# A nanobody against a winged helix-turn-helix regulator

A histidine on one of the target's helices is the landmark of this site: its ring can both pack against nonpolar side chains and form hydrogen bonds. The target is a winged helix-turn-helix transcriptional regulator from Brevibacterium, possibly just one domain of it, and the binder is a 121-residue nanobody.

Target sequence: MTHPVRTHTHPGTDSHSHGVEESSGSADGLGHVDDLAAIERTAEVFKALATPSRLRILLVLSHGQSTVTNIVDITGLSQPLVSQHLKLLRGLHLVSVQRLGREAIYSLMDDHVAHIILDAMAHTTEPLEG

Starting nanobody: QVQLQESGGGLVQAGGSLRLSCAASGRTHYILTMGWFRQAPGKEREFVAAIMTQLGPTNYADSVKGRFTISRDNAKNTVYLQMNSLKPEDTAVYYCAAKALGGTSGRTLYWGQGTQVTVSS

Predicted complex (target, then binder):
Amino acid sequence: MTHPVRTHTHPGTDSHSHGVEESSGSADGLGHVDDLAAIERTAEVFKALATPSRLRILLVLSHGQSTVTNIVDITGLSQPLVSQHLKLLRGLHLVSVQRLGREAIYSLMDDHVAHIILDAMAHTTEPLEG
Amino acid sequence: QVQLQESGGGLVQAGGSLRLSCAASGRTHYILTMGWFRQAPGKEREFVAAIMTQLGPTNYADSVKGRFTISRDNAKNTVYLQMNSLKPEDTAVYYCAAKALGGTSGRTLYWGQGTQVTVSS
């Protein structure tokens, strides 16, 4: 169990011998509870993931890059809806696009997105105590 | 880590059928694709069939289309290769493979130990 936030004793106490460098408080690369900007950006990501059709699109992309047509074929969603979701996801830096000839090829921005989705799916589908 | 265990290989006469199984264990929720490769003596390992285990689509080498069918049982984390109309040229060691999402290092390909399939004339 980690305690990422320490309660500091306030005035009148000379127990400041444990000086932690504040500039590197999250040097471990992990989020910090007081980094409100990062928390807000993260909340925006989860808000975008809260739509089942967008989750389905992202699950397809977790398997590899794809075209709009292929996503439509796998998910059964309409092409305008898939395109609309992909535009939103690209604006949030969850997917990227590159052109290959006449095709727009979509990919997840990185494997972190795939891990979030697959872990969430695993959590919701794992059997409870048997 | 993902572990793969093949079974179902053996000796069969040409025209016959075999069903191979590959059971996956370990971190199976990260598996994206499972499939089969084969290697005949003196030849390179070649693709046979694959299935996107959570999405459903399948893919086959041209040499086995219409004769082999890959399927899955996600509750058992197992894929099957139904091999019909077997030919002597299908003789090979068949390897199960799984492509899985790894930790921070991307995608990892896991291999089973192989099961021998021998098709006699």
């Amino acid at each position: 169990m980690t305690h990422p936030v320490r309660t500091h004793t306030h005035p009148g106490t000379d127990s400041h011998s444990h000086g932690v460098e504040e500039s590197s408080g999250s040097a471990d690369g992990l989020g910090h509870v007081d980094d409100l900007a990062a928390i807000e950006r993260t909340a925006e990501v989860f808000k975008a993931l809260a739509t089942p059709s967008r989750l389905r699109i992202l699950l397809v992309l977790s398997h590899g890059q794809s075209t709009v047509t292929n996503i439509v074929d796998i998910t059964g969603l309409s092409q305008p809806l898939v395109s609309q979701h992909l535009k939103l996801l690209r604006g949030l830096h969850l997917v990227s696009v590159q052109r290959l000839g006449r095709e727009a090829i979509y990919s997840l921005m990185d494997d972190h997105v795939a891990h979030i989705i697959l872990d969430a799916m695993a959590h919701t589908t794992e059997p409870l105590e048997g | 880590q993902v572990q793969l265990q093949e079974s179902g290989g053996g000796l069969v006469q040409a025209g016959g059928s075999l069903r191979l199984s590959c059971a996956a264990s370990g971190r199976t929720h990260y598996i994206l694709t499972m499939g089969w490769f084969r290697q005949a003596p003196g030849k390179e390992r070649e693709f046979v069939a694959a299935i996107m285990t959570q999405l459903g689509p399948t893919n086959y080498a041209d040499s086995v289309k219409g004769r082999f069918t890959i399927s899955r049982d996600n509750a058992k984390n197992t894929v099957y290769l139904q091999m019909n109309s077997l030919k002597p040229e299908d003789t090979a060691v068949y390897y199960c493979a799984a492509k899985a999402l790894g930790g921070t290092s991307g995608r990892t390909l896991y291999w089973g130990q192989g099961t021998q399939v021998t098709v006699s004339s």

Every structure here is a prediction, and every effect on binding is computed from those models, not measured. Numbering runs sequentially along each chain and follows no antibody scheme.

The landmark is target H63. At the start, the binder's CDR1 and CDR2 loops gather around it, with CDR2 also reaching target L59, V60 and I74. CDR1 and CDR3 meet a second helical stretch, from target D111 to A122. Each mutant is made from the current lead, the best design so far, and compared with it.

## CDR2 and the surface around target H63

With T53V/Q54L, the modelled interaction gets stronger. Position 53 has no steady target contact as either residue. Q54 grazes target L59, H63 and L118, while L54 grazes L59, L118 and M121, and the backbone of binder G103 loses its hydrogen bond to target H115. Leucine plausibly suits these nonpolar neighbours better than an amide does, although the two mutations cannot be separated. Both carry forward into the current lead.

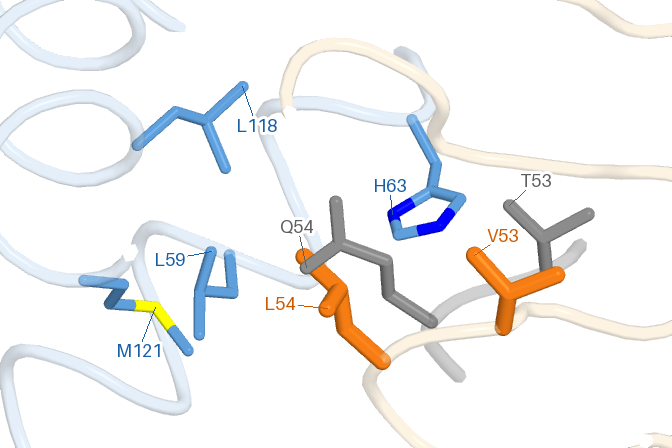
T53V/Q54L near target L59, H63, L118 and M121, with old side chains gray, new ones orange and target residues blue. Only one of the repeated predictions is pictured each time, with dashes for its possible hydrogen bonds; only those that persist from model to model count as bonds in the text.

L55A lowers computed binding. In CDR2, L55 lies against target L59, V60, H63 and I74, whereas alanine offers only a backbone hydrogen bond to H63. Binder L54 moves against that histidine and G103 regains its bond to target H115, but binder L32 loses its packing on H63. A methyl group is probably too small to cover this hydrophobic patch, and leucine stays.

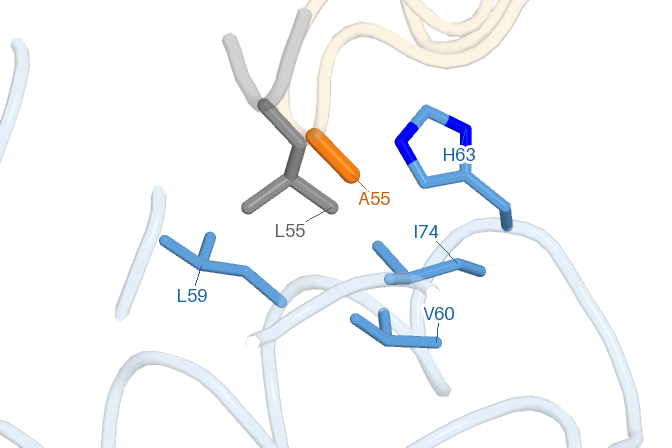
L55A with target L59, V60, H63 and I74.

## CDR1, CDR3 and the helix around target H115

S105G leaves the modelled interaction about the same. This CDR3 serine has no lasting contact, and glycine only brushes target D111 and H115. The hydroxyl seems to contribute little, and the current lead is unchanged.

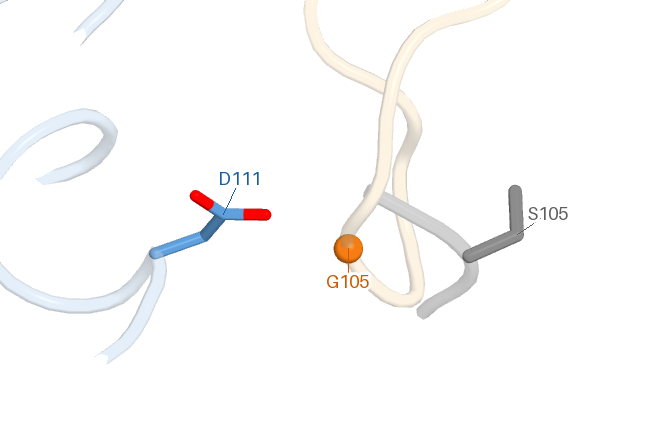
S105G beside target D111.

H29E/G103H is expected to make little difference. In CDR1, E29 still rests on target A122 but lacks the hydrogen bond that H29 makes to target D119. Position 103 only skims target H115 either way. Elsewhere, binder L54 gains packing on target M121 while L55 slips off target H63 and I74. Gains and losses may cancel, and neither mutation is kept.

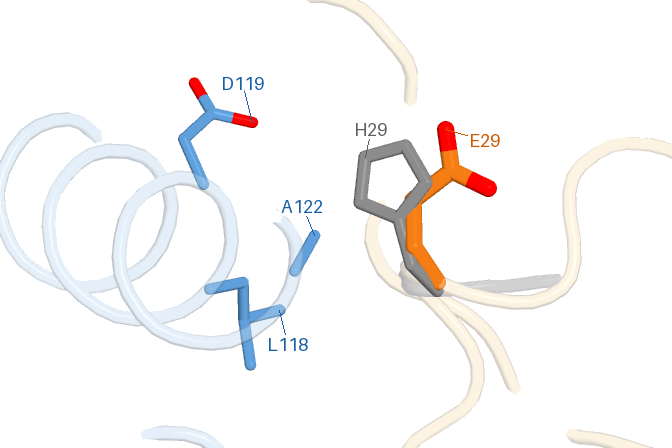
H29E with target L118, D119 and A122.

Computed binding drops sharply with L101K/R107E. In the current lead, these CDR3 positions have complementary jobs. L101 lies against target D111, A114, H115 and L118, while R107 forms a salt bridge with D111 and a hydrogen bond to the backbone of target S62. The mutant cannot be placed reliably, so its contacts are unknown. A charge on a largely nonpolar patch and an acid facing an acid are both plausible causes, and the pair is dropped.

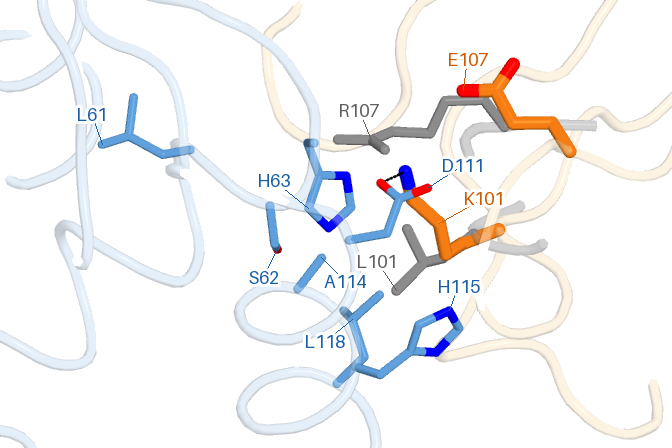
L101K/R107E with target S62, D111, A114, H115 and L118.

## Packing across both faces of the site

L55N/G103L makes the modelled interaction much weaker, and no dependable pose emerges. Asparagine is close to leucine in size, but it would bring a polar amide to the patch formed by target L59, V60, H63 and I74. That explanation fits the alanine result, although a leucine replacing G103, which barely reaches target H115, may also matter. Neither is retained.

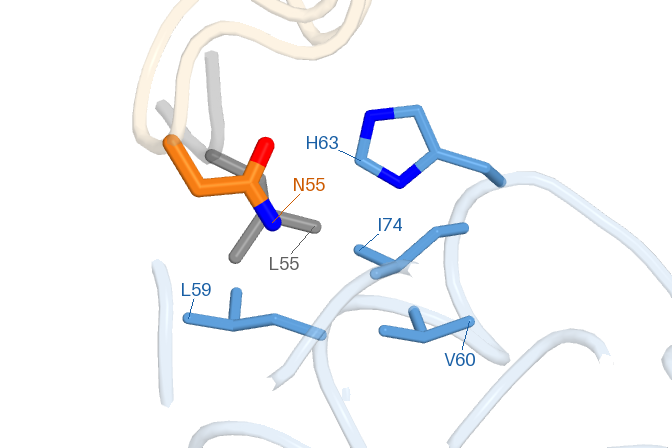
L55N laid onto the earlier design's pose, with target L59, V60, H63 and I74.

Y30F/M52F is expected to hurt badly. Y30 in CDR1 packs against target L118 and D119 and hydrogen-bonds to the aspartate, while M52 in CDR2 touches target H63 and I74. Phenylalanine removes the hydroxyl from the first and replaces the flexible chain of the second with a rigid ring. With no trustworthy pose, either could be responsible, and the current lead stands.

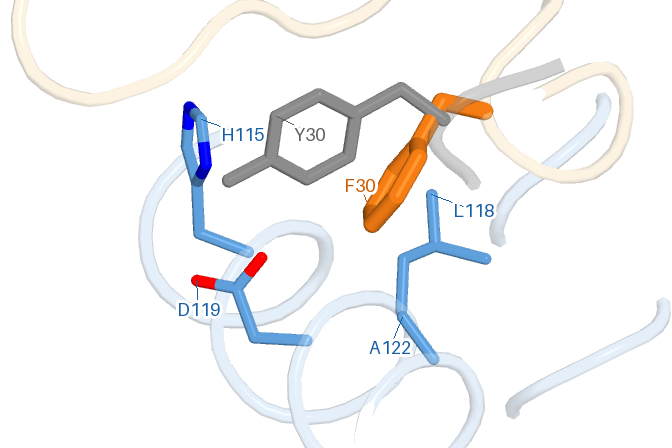
Y30F with target H115, L118, D119 and A122.

For Y30V/L101I, computed binding goes down. V30 only just reaches target L118 and loses the tyrosine's contacts with D119. I101 keeps target A114, H115 and L118 but gives up D111. Binder L55 and P57 also come away from target I74. Shorter reach and different branching may loosen the fit across the site, so this pair is also set aside.

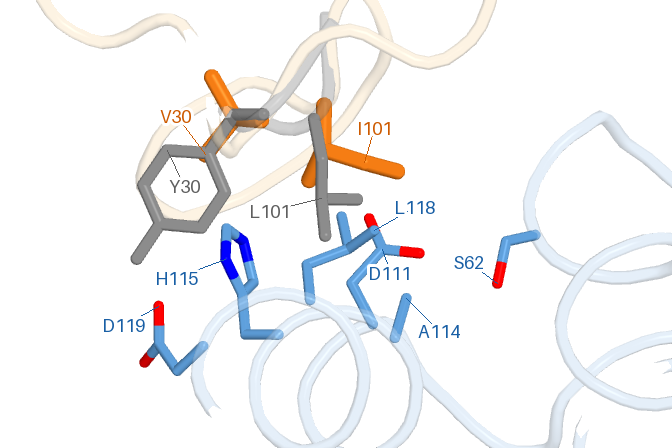
Y30V/L101I with target D111, A114, H115, L118 and D119.

## The edge of CDR2 at target I74

P57A strengthens the modelled interaction. Alanine sits against target I74 just as proline does. Elsewhere, binder L54 settles onto target M121, and H29 loses its hydrogen bond to target D119. Removing the proline ring may let CDR2 adjust its backbone while keeping a small nonpolar contact. A57 joins the current lead.

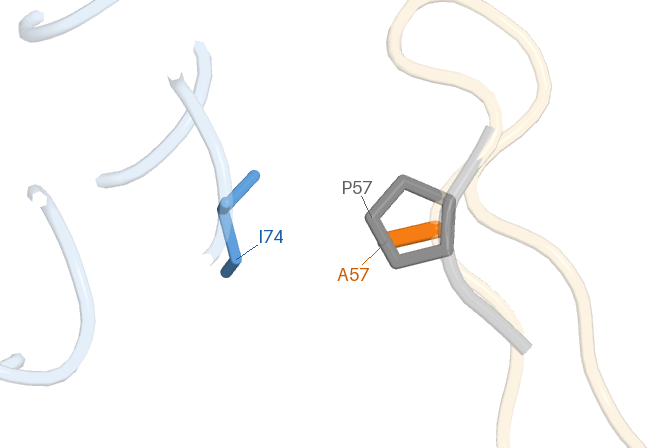
P57A beside target I74.

A57L weakens the modelled interaction. Leucine also touches target I74, but binder M52 loses that residue and L54 trades target M121 for L118. CDR1 gains contacts, H29 with target D119 and Y30 with target H115, yet these do not compensate. Extra bulk at 57 probably displaces its neighbours, and alanine remains.

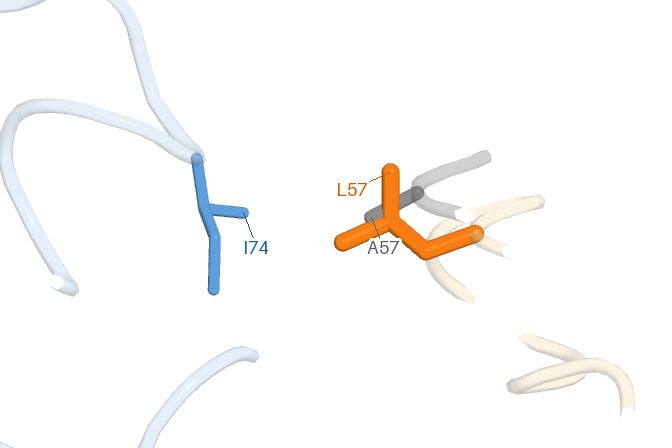
A57L beside target I74.

## CDR3 and its partner loops

Computed binding goes up with G103Y/L109E. Y103 only brushes target H115, as glycine does, and position 109 in CDR3 has no steady target contact before or after. The one new interaction is in CDR1, a hydrogen bond from H29 to target T125. The contacts at the mutated positions do not explain the gain, and neither mutation can take the credit alone. Both enter the current lead.

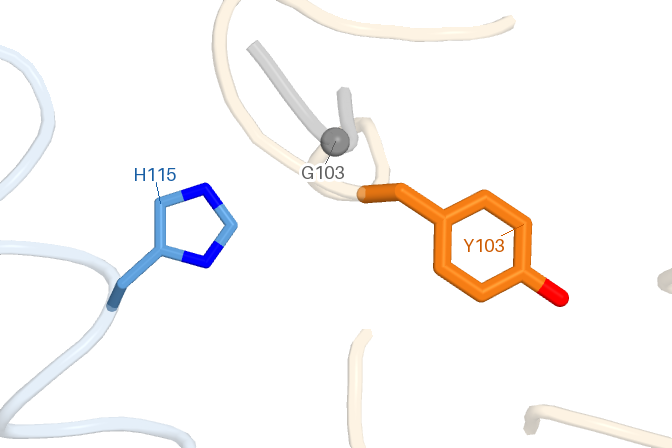
G103Y beside target H115.

L55V/G106K is expected to hurt a great deal. L55 now lies against target R56, L59, V60 and I74, and valine exchanges R56 for H63. The backbone of G106 in CDR3 hydrogen-bonds to target D111, while K106 makes no steady contact. Binder L54 and L101 gain some packing, but L32, M52 and L54 lose their packing on target H63, I74 and M121, respectively. The shorter valine may reseat CDR2, or lysine may disturb a backbone shape that needs glycine. Both are discarded.

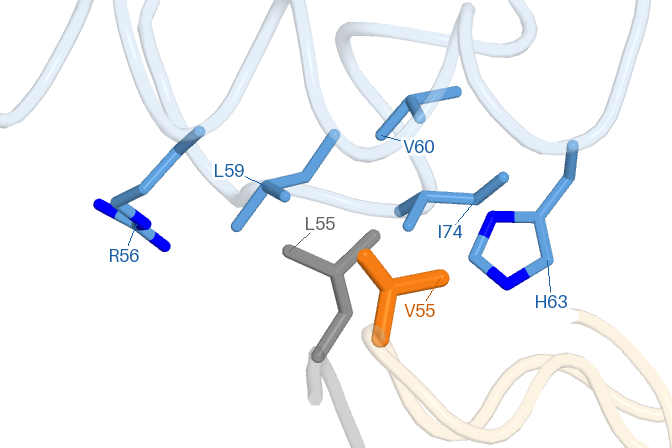
L55V with target R56, L59, V60, H63 and I74.

The modelled interaction becomes far weaker with L32G/M52H. In the current lead, L32 of CDR1 covers target S62 and H63 and hydrogen-bonds to H63 through its backbone, while M52 spans target H63 and I74. The mutant's placement is too uncertain to read. Removing one hydrophobic side chain and making the other polar probably strips the packing around the landmark histidine, and the current lead keeps both originals.

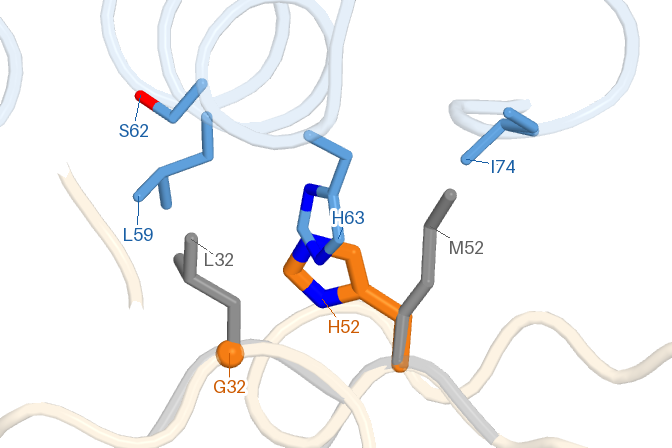
L32G/M52H laid onto the earlier design's pose, with target L59, S62, H63 and I74.

A57M/G106R sends computed binding steeply down. M57 still meets target I74, but R106, like lysine before it, loses the backbone bond to target D111 and finds no stable partner. Binder L54 and L55 move onto target H63 as L32 loses its packing there. Y30 shifts from target L118 to H115, and H29 loses its bond to target T125. Bulk at 57 and the loss of glycine at 106 are both suspects, and neither mutation is adopted.

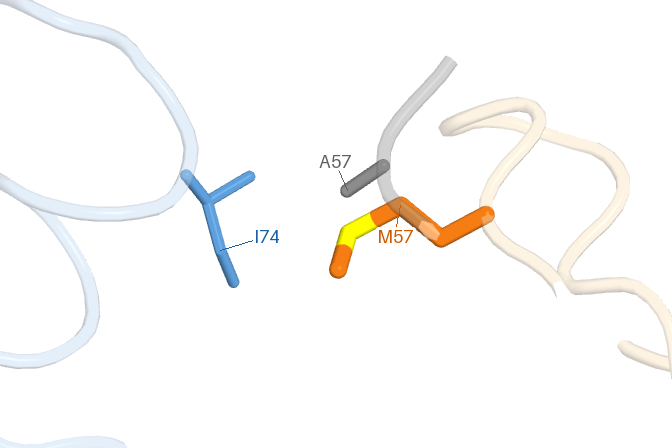
A57M beside target I74.

L101Y/S105R is expected to hurt. Y101 keeps the leucine's packing on target A114, H115 and L118, adds D111, and hydrogen-bonds to the backbone of target S62. R105 packs against and hydrogen-bonds to target H112, where serine only skims D111 and H115. Binder Y30 also gains target H115. However, binder H29 and G102 lose their bonds to target T125 and H115, and L55 leaves target I74. New local contacts may come at the expense of the wider fit, so the current lead holds.

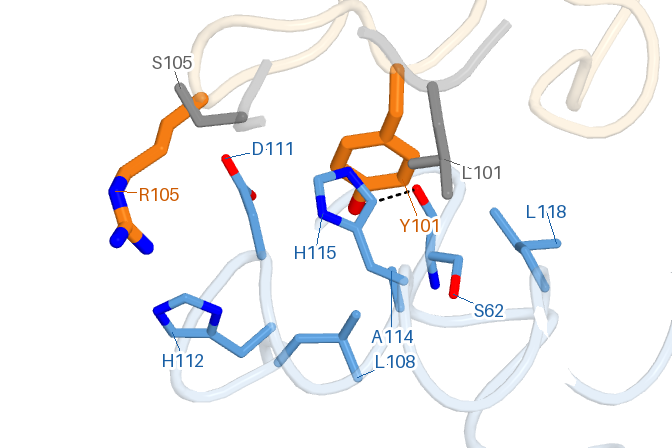
L101Y/S105R with target S62, D111, H112, A114, H115 and L118.

With Y103G/S105D, the modelled interaction gets weaker. Position 103 still grazes target H115, but D105 loses the serine's light contact with target D111 and H115. Binder H29 switches its hydrogen bond from target T125 to D119, and Y30 gains packing on target H115. The aspartate may be repelled by D111, or the tyrosine may have an indirect role. This mutant cannot distinguish the two and is not kept.

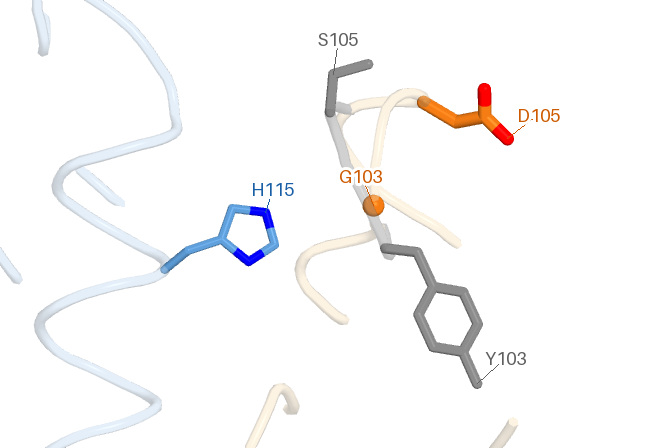
Y103G/S105D near target H115, with the old binder laid onto the new pose.

## What this target wants from a binder

The best design overall carries T53V/Q54L/P57A/G103Y/L109E. Its computed binding is far stronger than that of the starting nanobody, and its interface is predicted with moderate confidence.

Final nanobody: QVQLQESGGGLVQAGGSLRLSCAASGRTHYILTMGWFRQAPGKEREFVAAIMVLLGATNYADSVKGRFTISRDNAKNTVYLQMNSLKPEDTAVYYCAAKALGYTSGRTEYWGQGTQVTVSS

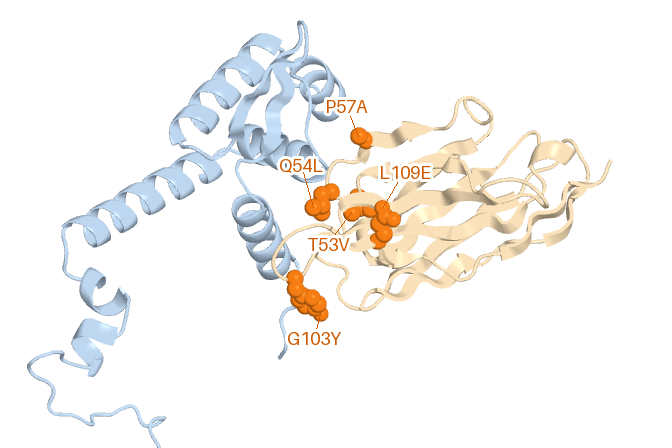
The final complex, with the target pale blue, the binder pale orange and the side chains that differ from the start as orange spheres.

The predictions favor nonpolar cover around target H63. Binder L55 spans target R56, L59, V60 and I74, with L32 and M52 against the histidine and L54 on target M121. Single mutations give the clearest lessons: leucine is preferred to alanine at 55, while alanine is preferred to proline or leucine at 57.

On the other face, the models favor binder L101 against target A114, H115 and L118, and Y30 combining packing with a hydrogen bond to target D119. Binder R107 supplies the positive charge for target D111, the backbones of G102 and G106 bond to target H115 and D111, and H29 reaches target T125. The Y103/E109 pair is favored too, for reasons that remain unclear.

The predictions argue against small or polar residues at binder positions 32 and 55, rings at 52, bulk at 57, charge at 101, long basic side chains at 106 and an acid at 107. Most of these warnings come from paired mutations, so they are provisional for any one position.